# Designing a minibinder for the DUF2284 domain-containing protein from Desulfobacterales

Target sequence: MKKDKTDLNLQELVRLACLSGASDARIIASDDISVEDNLAQFCSTPQCESYGLSPSCPPHVSGPSGFRKLQTRLRHAVAVRIIVPSAALFSDERGDIMRLLHEIVADVEQAAVRMGCSGSKAFAGGSCKKIFCRDYADCRVLSDGGECRYPQYARPSMSGFGINVSKLMKTCGWPADINVHEAKSDADSMTWVAGLILIG

Starting binder: MSEEERTILGWAERVLVRLAVFGRLGEPERAFDVFDEFFPPEYKDVVEEVLDEILEVVKEKGEPENISKYHKELIEVVKEVAKRYGLS

Predicted structure:
Amino acid sequence: MKKDKTDLNLQELVRLACLSGASDARIIASDDISVEDNLAQFCSTPQCESYGLSPSCPPHVSGPSGFRKLQTRLRHAVAVRIIVPSAALFSDERGDIMRLLHEIVADVEQAAVRMGCSGSKAFAGGSCKKIFCRDYADCRVLSDGGECRYPQYARPSMSGFGINVSKLMKTCGWPADINVHEAKSDADSMTWVAGLILIG
Amino acid sequence: MSEEERTILGWAERVLVRLAVFGRLGEPERAFDVFDEFFPPEYKDVVEEVLDEILEVVKEKGEPENISKYHKELIEVVKEVAKRYGLS
Repeated sequence: MKKDKTDLNLQELVRLACLSGASDARIIASDDISVEDNLAQFCSTPQCESYGLSPSCPPHVSGPSGFRKLQTRLRHAVAVRIIVPSAALFSDERGDIMRLLHEIVADVEQAAVRMGCSGSKAFAGGSCKKIFCRDYADCRVLSDGGECRYPQYARPSMSGFGINVSKLMKTCGWPADINVHEAKSDADSMTWVAGLILIG
Repeated sequence: MSEEERTILGWAERVLVRLAVFGRLGEPERAFDVFDEFFPPEYKDVVEEVLDEILEVVKEKGEPENISKYHKELIEVVKEVAKRYGLS
């Protein structure tokens, strides 16, 4: 089977995602990503604790309509996930896990740009303010118009864009509940965090 | 911090985050895969020395769950090691 340049670039991006630290990575069509307006509302009603903390959070992001516009321009995507113990994700270790997620999606985005896909956009999870700037009073961009402290790695969260992450997992062929019939106790249970990179 | 010190800091943080996460998975050696693709070769030795030193600091102060708790210490280690390598 002959591969064109786009297929070779996408396969290399999957390899780089896993080398950067992803447990799984999958090429999907951007049109297969479900965007639902009501899901973005959870960041506003009830008020999300990350609301307004950084440019990557509501109300500062373009939301579902902005993401749908990106889907029309960027026809391919790479979805990634990190599989980790539930105990780690719901403890003080969460910061490292979420930082790793941001770094993976940023690595893939930057690689796509270097390959000529200069419009590519990465999406992670969690508030970049809480992940990278926890020890600072504010987000530098919002407070004094300065430069982001972590522009190389910090990326916006999928949740502010109405992306249905459960359906994204199904599109990738990844079960949303990875513990079905395998976890022996709550202490042994695994979970995941996911990220997404639109390529183009 | 100088541009070179920030570069060294950034590379060290990438390995430390992965040591924390992949250590939890029983796969700590995966943390070093980033050297294969993402590190400029000229920074590998200085970053490895930074990692050796910060891991001793972490050992002395306990077992942190999050590298952000040691960010100030990591900055000081980076400055010291970069100076020894003539990169500051």

All structures and binding effects here are computed from modelled interfaces, not measured.

## Helices 1 and 2

Q: The first round combines Arg30→Tyr and Glu37→Asp. Binder Arg30 hydrogen-bonds to the backbone of target Ala22, while Glu37 pairs with target Arg15, lies against Leu16 and Leu19, and sits near the like-charged Glu12. Will the variant bind worse?

A: Yes, far worse, the prediction says. No reliable binding arrangement emerges, and neither change can be blamed alone.

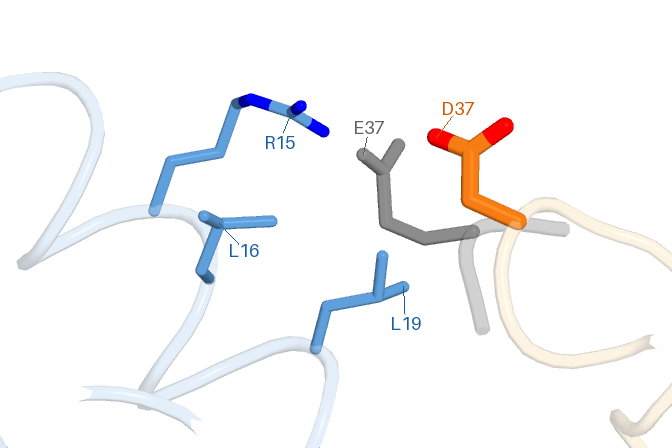
Glu37→Asp near target Arg15, Leu16 and Leu19, with the variant overlaid on the earlier pose (old side chain gray, new one orange, target residues blue). In every panel, a dashed line is a polar contact in that particular model; a bond that most other predictions lack is treated as absent in the text.

Q: Binder Arg14 forms a salt bridge with target Asp107 and rests on Tyr153. How would Arg14→Lys alter engagement?

A: Predicted engagement is about unchanged, so the starting design remains the running best. Lysine leaves Tyr153 but pairs with both Glu103 and Asp107, suggesting that positive charge suffices here.

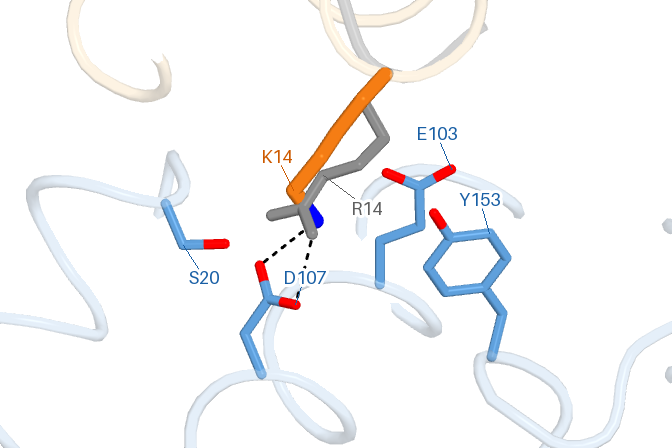
Arg14→Lys with target Ser20, Glu103, Asp107 and Tyr153.

Q: Binder Arg18 hydrogen-bonds to target Ser20, backbone included, lies against Leu100, and pairs with Glu103 and Asp107. Does Arg18→Tyr help or hurt?

A: It hurts predicted binding badly, leaving the binder's placement uncertain. An uncharged ring probably cannot replace a side chain that serves both the serine and the acids.

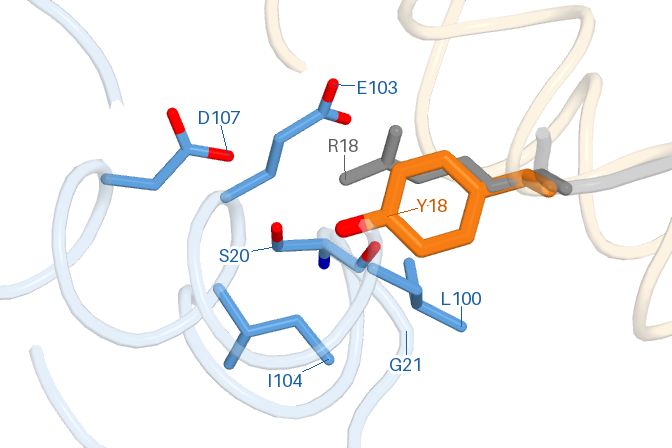
Arg18→Tyr, overlaid on the earlier pose, with target Ser20, Leu100, Glu103 and Asp107.

Q: Arg30→Ile replaces the binder residue bonded to target Ala22's backbone. Should we expect worse binding?

A: Yes, far worse in the model. Isoleucine makes no lasting target contact, and binder Arg18 loses its salt bridge to target Asp107. A branched, nonpolar side chain may be ill suited to this site.

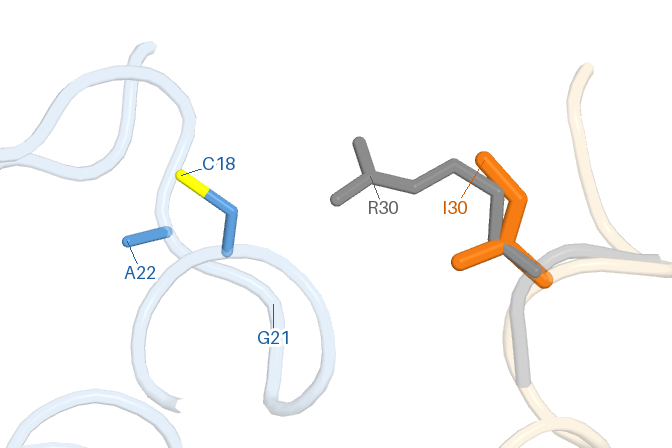
Arg30→Ile with target Cys18, Gly21 and Ala22.

Q: Binder Glu13 lies against target Arg99 and forms a salt bridge with it. What would Glu13→Tyr do to engagement?

A: It weakens predicted engagement. Tyrosine still touches Arg99 but cannot pair with its charge, which likely explains the loss.

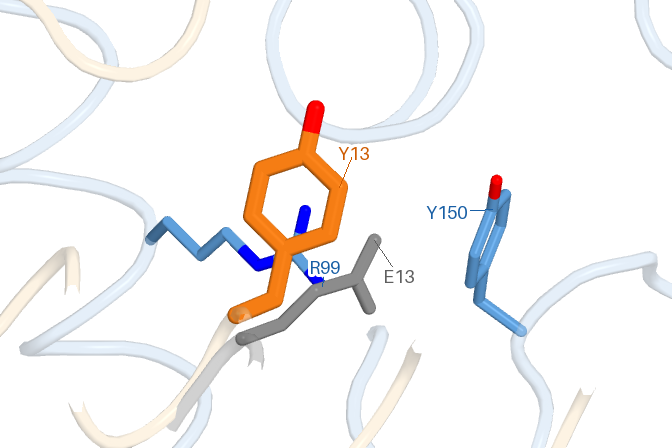
Glu13→Tyr with target Arg99 and Tyr150.

Q: Binder Ala20 only grazes target Asp96, and binder Val34 grazes target Leu19 and Ser20. Does making Ala20→Arg and Val34→Phe together help or hurt?

A: It helps predicted binding, and this becomes the running best. Arg20 forms a salt bridge with Asp96, while Phe34 still makes only light contact. Binder Glu13 and His71 gain hydrogen bonds to target Tyr150 and Tyr136 respectively, and binder Ile67 reaches target Arg99, though Arg30 loses its bond to Ala22. The new charge pair is a plausible cause, but neither change is tested alone.

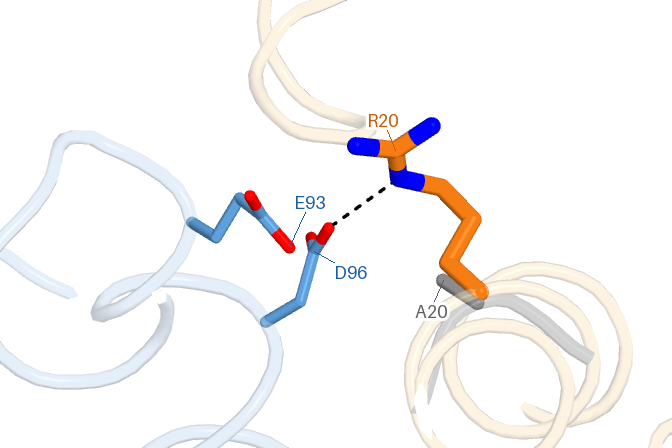
Ala20→Arg with target Glu93 and Asp96.

Q: Binder Arg24 lies across target Pro85, Ala88 and Glu93, pairing with Glu93's charge. Will the Arg24→Thr variant bind worse?

A: Yes, it is predicted to. Threonine touches Pro85 and hydrogen-bonds to Glu93, but the salt bridge and Ala88 contact disappear. It probably lacks the necessary reach and charge.

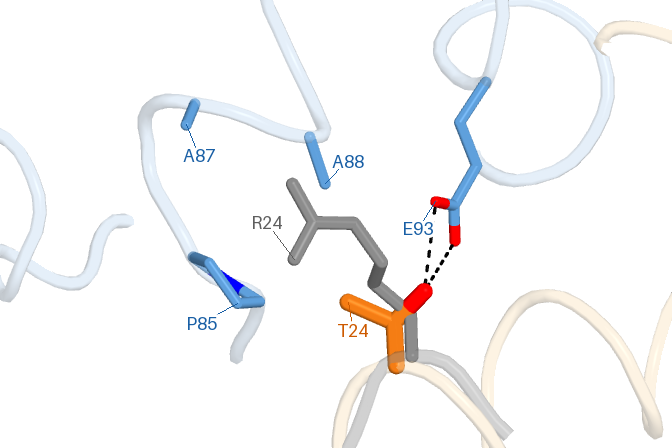
Arg24→Thr with target Pro85, Ala88 and Glu93.

Q: Binder Arg18 engages target Ser20, Leu100, Glu103 and Asp107, whereas Asp33 just brushes target Leu19. How would Arg18→Ser with Asp33→Glu affect engagement?

A: Modelled engagement weakens greatly. The binder shifts, its Ser18 scarcely reaches target Ser20 and Leu100, and Glu33 remains marginal. Given the tyrosine result, losing Arg18 is the likelier cause.

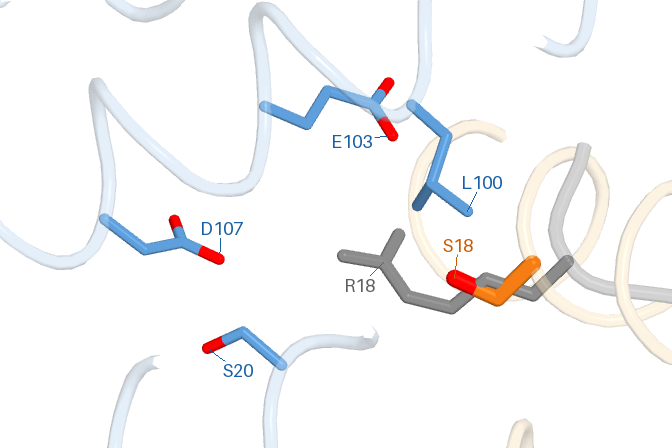
Arg18→Ser with target Ser20, Leu100, Glu103 and Asp107.

## The helical face and the loop into helix 4

Q: Binder Arg14 now pairs with target Glu103 and Asp107 and rests on Tyr153, while Ser68 skims target Arg134 and Asp135. Do Arg14→Asn and Ser68→His help or hurt?

A: Together they hurt predicted binding severely. Asn14 touches Glu103 but has no salt bridges, and His68 finds no stable partner. Losing positive charge beside the acids may matter, though either change could contribute.

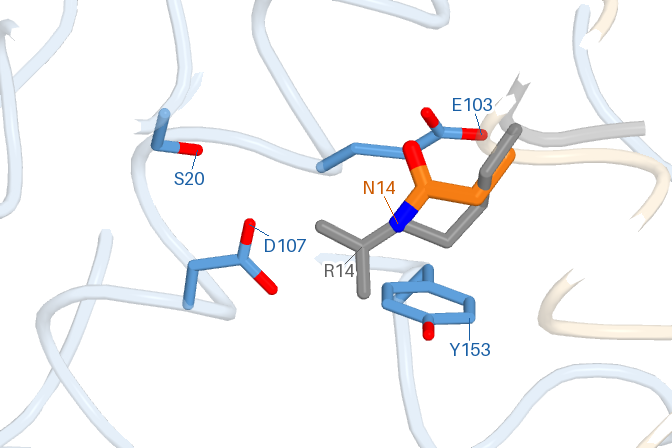
Arg14→Asn with target Glu103, Asp107 and Tyr153.

Q: Arg18→Ala replaces the binder's link to target Ser20, Leu100, Glu103 and Asp107, and Ser68→Asp alters a residue skimming target Arg134 and Asp135. Will the pair bind worse?

A: Yes, far worse by prediction. The binder moves, Ala18 only brushes Leu100, and Asp68 sits near the like-charged Asp135. Lost attraction and added repulsion could both be responsible.

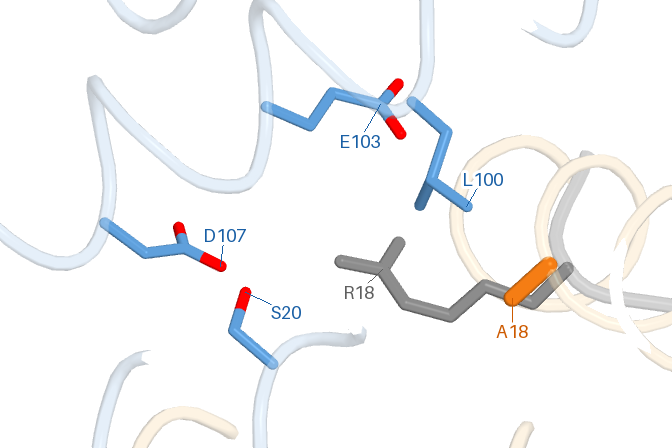
Arg18→Ala with target Ser20, Leu100, Glu103 and Asp107.

Q: Binder Arg30 now has only slight contact with target Gly21 and Ala22. How would Arg30→Lys alter engagement?

A: It strengthens predicted engagement and joins Arg20 and Phe34 in the running best. Lysine has no persistent target contact, so contacts do not explain the gain. With the isoleucine and tyrosine variants in mind, this position may prefer a flexible, positive side chain.

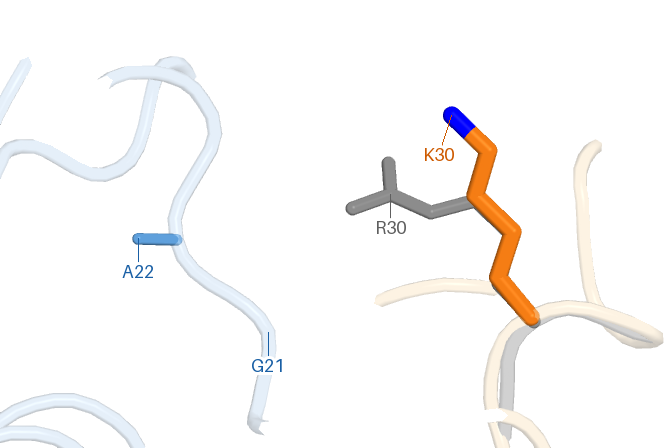
Arg30→Lys with target Gly21 and Ala22.

Q: Binder Asn66 hydrogen-bonds to target Asp92's backbone, and His71 lightly touches target Tyr136 and Tyr150. Does Asn66→His with His71→Met help or hurt?

A: It hurts greatly in the prediction. His66 merely grazes target Asp96 and Arg134, and Met71 has no lasting contact. Binder Ile67 also loses its backbone hydrogen bond to Asp96 and its contact with Arg99. The loop seems to have lost its footing, through either change or both.

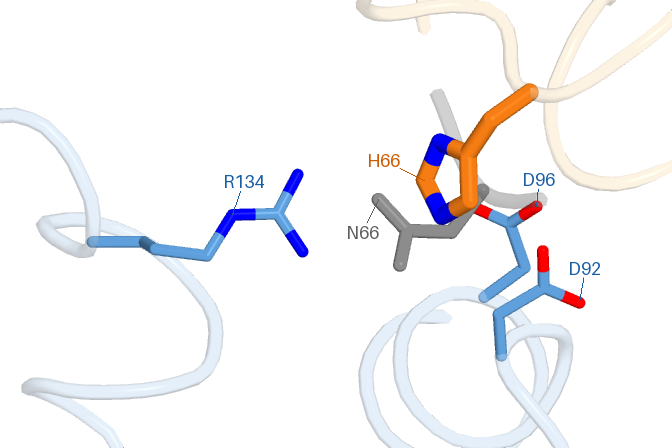
Asn66→His with target Asp92, Asp96 and Arg134.

Q: Binder Arg6 has no regular target partner, while Arg14 engages target Glu103, Asp107 and Tyr153. Will Arg6→Ser with Arg14→Lys bind worse?

A: Yes, the model makes it far worse. Ser6 has no steady partner either, and Lys14 keeps Asp107 and Tyr153 but loses Glu103. Binder Glu65 and Asn66 also let go of target Asp92. Lysine was tolerated in the starting design, so the cause could be Arg6→Ser, the altered background, or the combination.

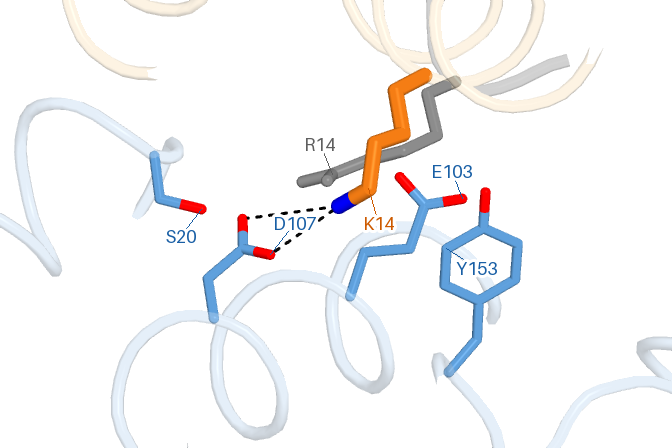
Arg14→Lys with target Glu103, Asp107 and Tyr153.

Q: Binder Arg24 rests on target Ala88 and pairs with Glu93. What would Arg24→Gln do to engagement?

A: It weakens computed engagement. Glutamine offers Glu93 only a hydrogen bond, and binder Arg20 picks up a salt bridge to Glu93 while fitting less closely against target Asp96. As with threonine, a neutral polar group appears a poor substitute for arginine.

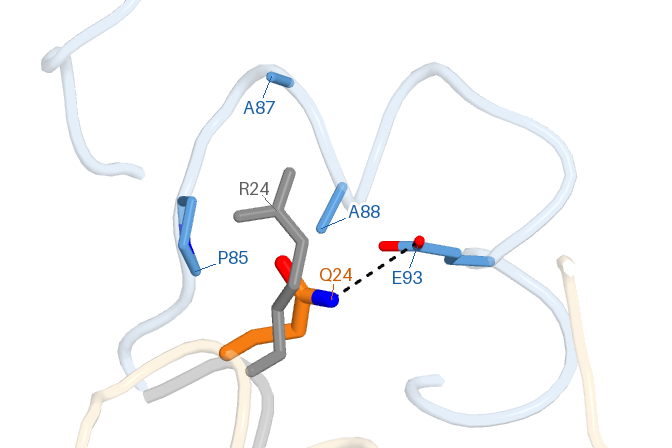
Arg24→Gln with target Pro85, Ala88 and Glu93.

Q: Binder Val21 nestles against target Asp96, Ile97 and Leu100. Does Val21→Thr help or hurt?

A: It hurts predicted binding. Of those partners, threonine keeps only Leu100. The side chains are similar in shape, so the likely problem is a hydroxyl in a largely hydrophobic spot.

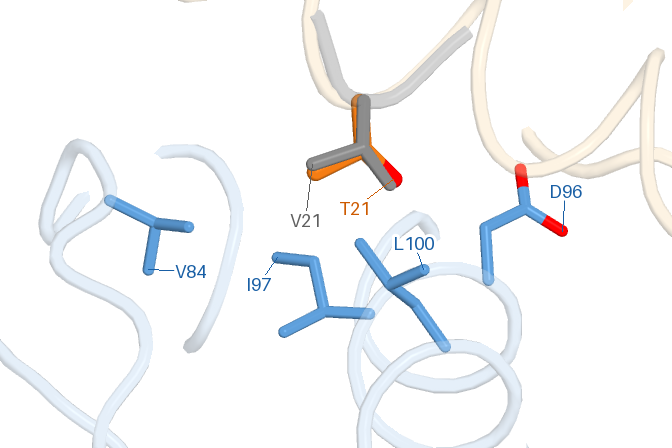
Val21→Thr with target Asp96, Ile97 and Leu100.

Q: Binder Ser68 is in faint contact with target Asp135. Will Ser68→Ala bind worse?

A: Yes, worse binding is predicted. Alanine has no steady target contact, binder Glu65 and Asn66 lose target Asp92, and Ile67 loses its backbone bond to target Asp96. Serine may help shape the start of helix 4 and so position the adjoining loop.

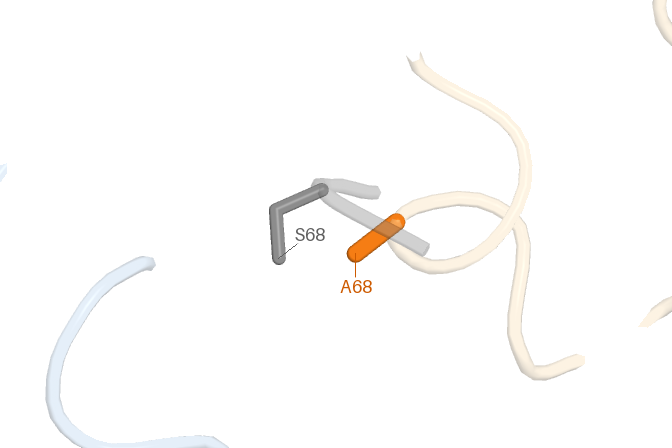
Ser68→Ala, with the old binder overlaid on the new pose and no target residue close enough to draw.

## The end of helix 2

Q: Binder Phe38 lies against target Leu16, Leu19, Ser20 and Asp107, while Phe39 has no consistent target contact. How would Phe38→Ala with Phe39→Ile alter engagement?

A: Predicted engagement stays about the same, and the running best stands. Neither new residue holds a target contact, and binder Arg14 loses target Glu103 and Tyr153. However, binder Phe34 now settles against target Leu19, Ser20 and Asp107, probably compensating for the missing ring.

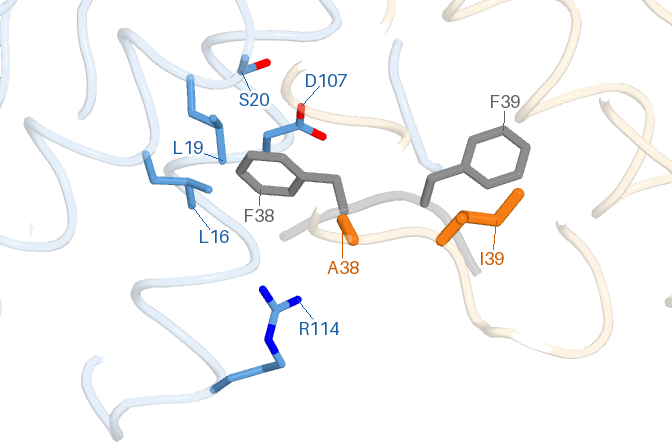
Phe38→Ala and Phe39→Ile with target Leu16, Leu19, Ser20 and Asp107.

## The resulting interface

The best design overall carries Ala20→Arg, Arg30→Lys and Val34→Phe. It is predicted to bind far better than the start, with a confidently modelled interface.

Final binder: MSEEERTILGWAERVLVRLRVFGRLGEPEKAFDFFDEFFPPEYKDVVEEVLDEILEVVKEKGEPENISKYHKELIEVVKEVAKRYGLS

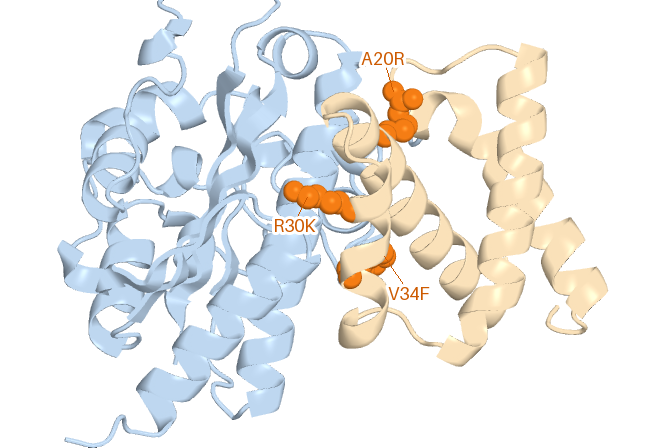
The final complex, with the target pale blue, the binder pale orange, and side chains that differ from the start as orange spheres.

The predictions favor a binder whose first helix presents positive charges to the target's acids. Binder Arg18, linking target Ser20, Glu103 and Asp107, looks especially important, since every variant lacking it fares far worse. Binder Arg14 supports it at the same acids, Arg24 pairs with target Glu93, and Arg20 pairs with target Asp96, although its benefit is not separated from Phe34's. Opposite target Arg99, binder position 13 favors a negative charge.

Among these charges, the models favor nonpolar valine at binder position 21, against target Ile97 and Leu100. On helix 2, an aromatic ring near target Leu19 and Ser20 appears useful, supplied by Phe38 or, in its absence, Phe34. Position 30 does best with lysine despite making no steady contact. Keeping binder Asn66 and Ser68 is favored too, apparently to hold the loop and Ile67's backbone against target Asp92 and Asp96.

The predictions argue against neutral replacements for the charged residues at binder positions 13, 18 and 24, a hydroxyl at 21 and isoleucine at 30. They also caution against assuming that a residue with little target contact is free to change.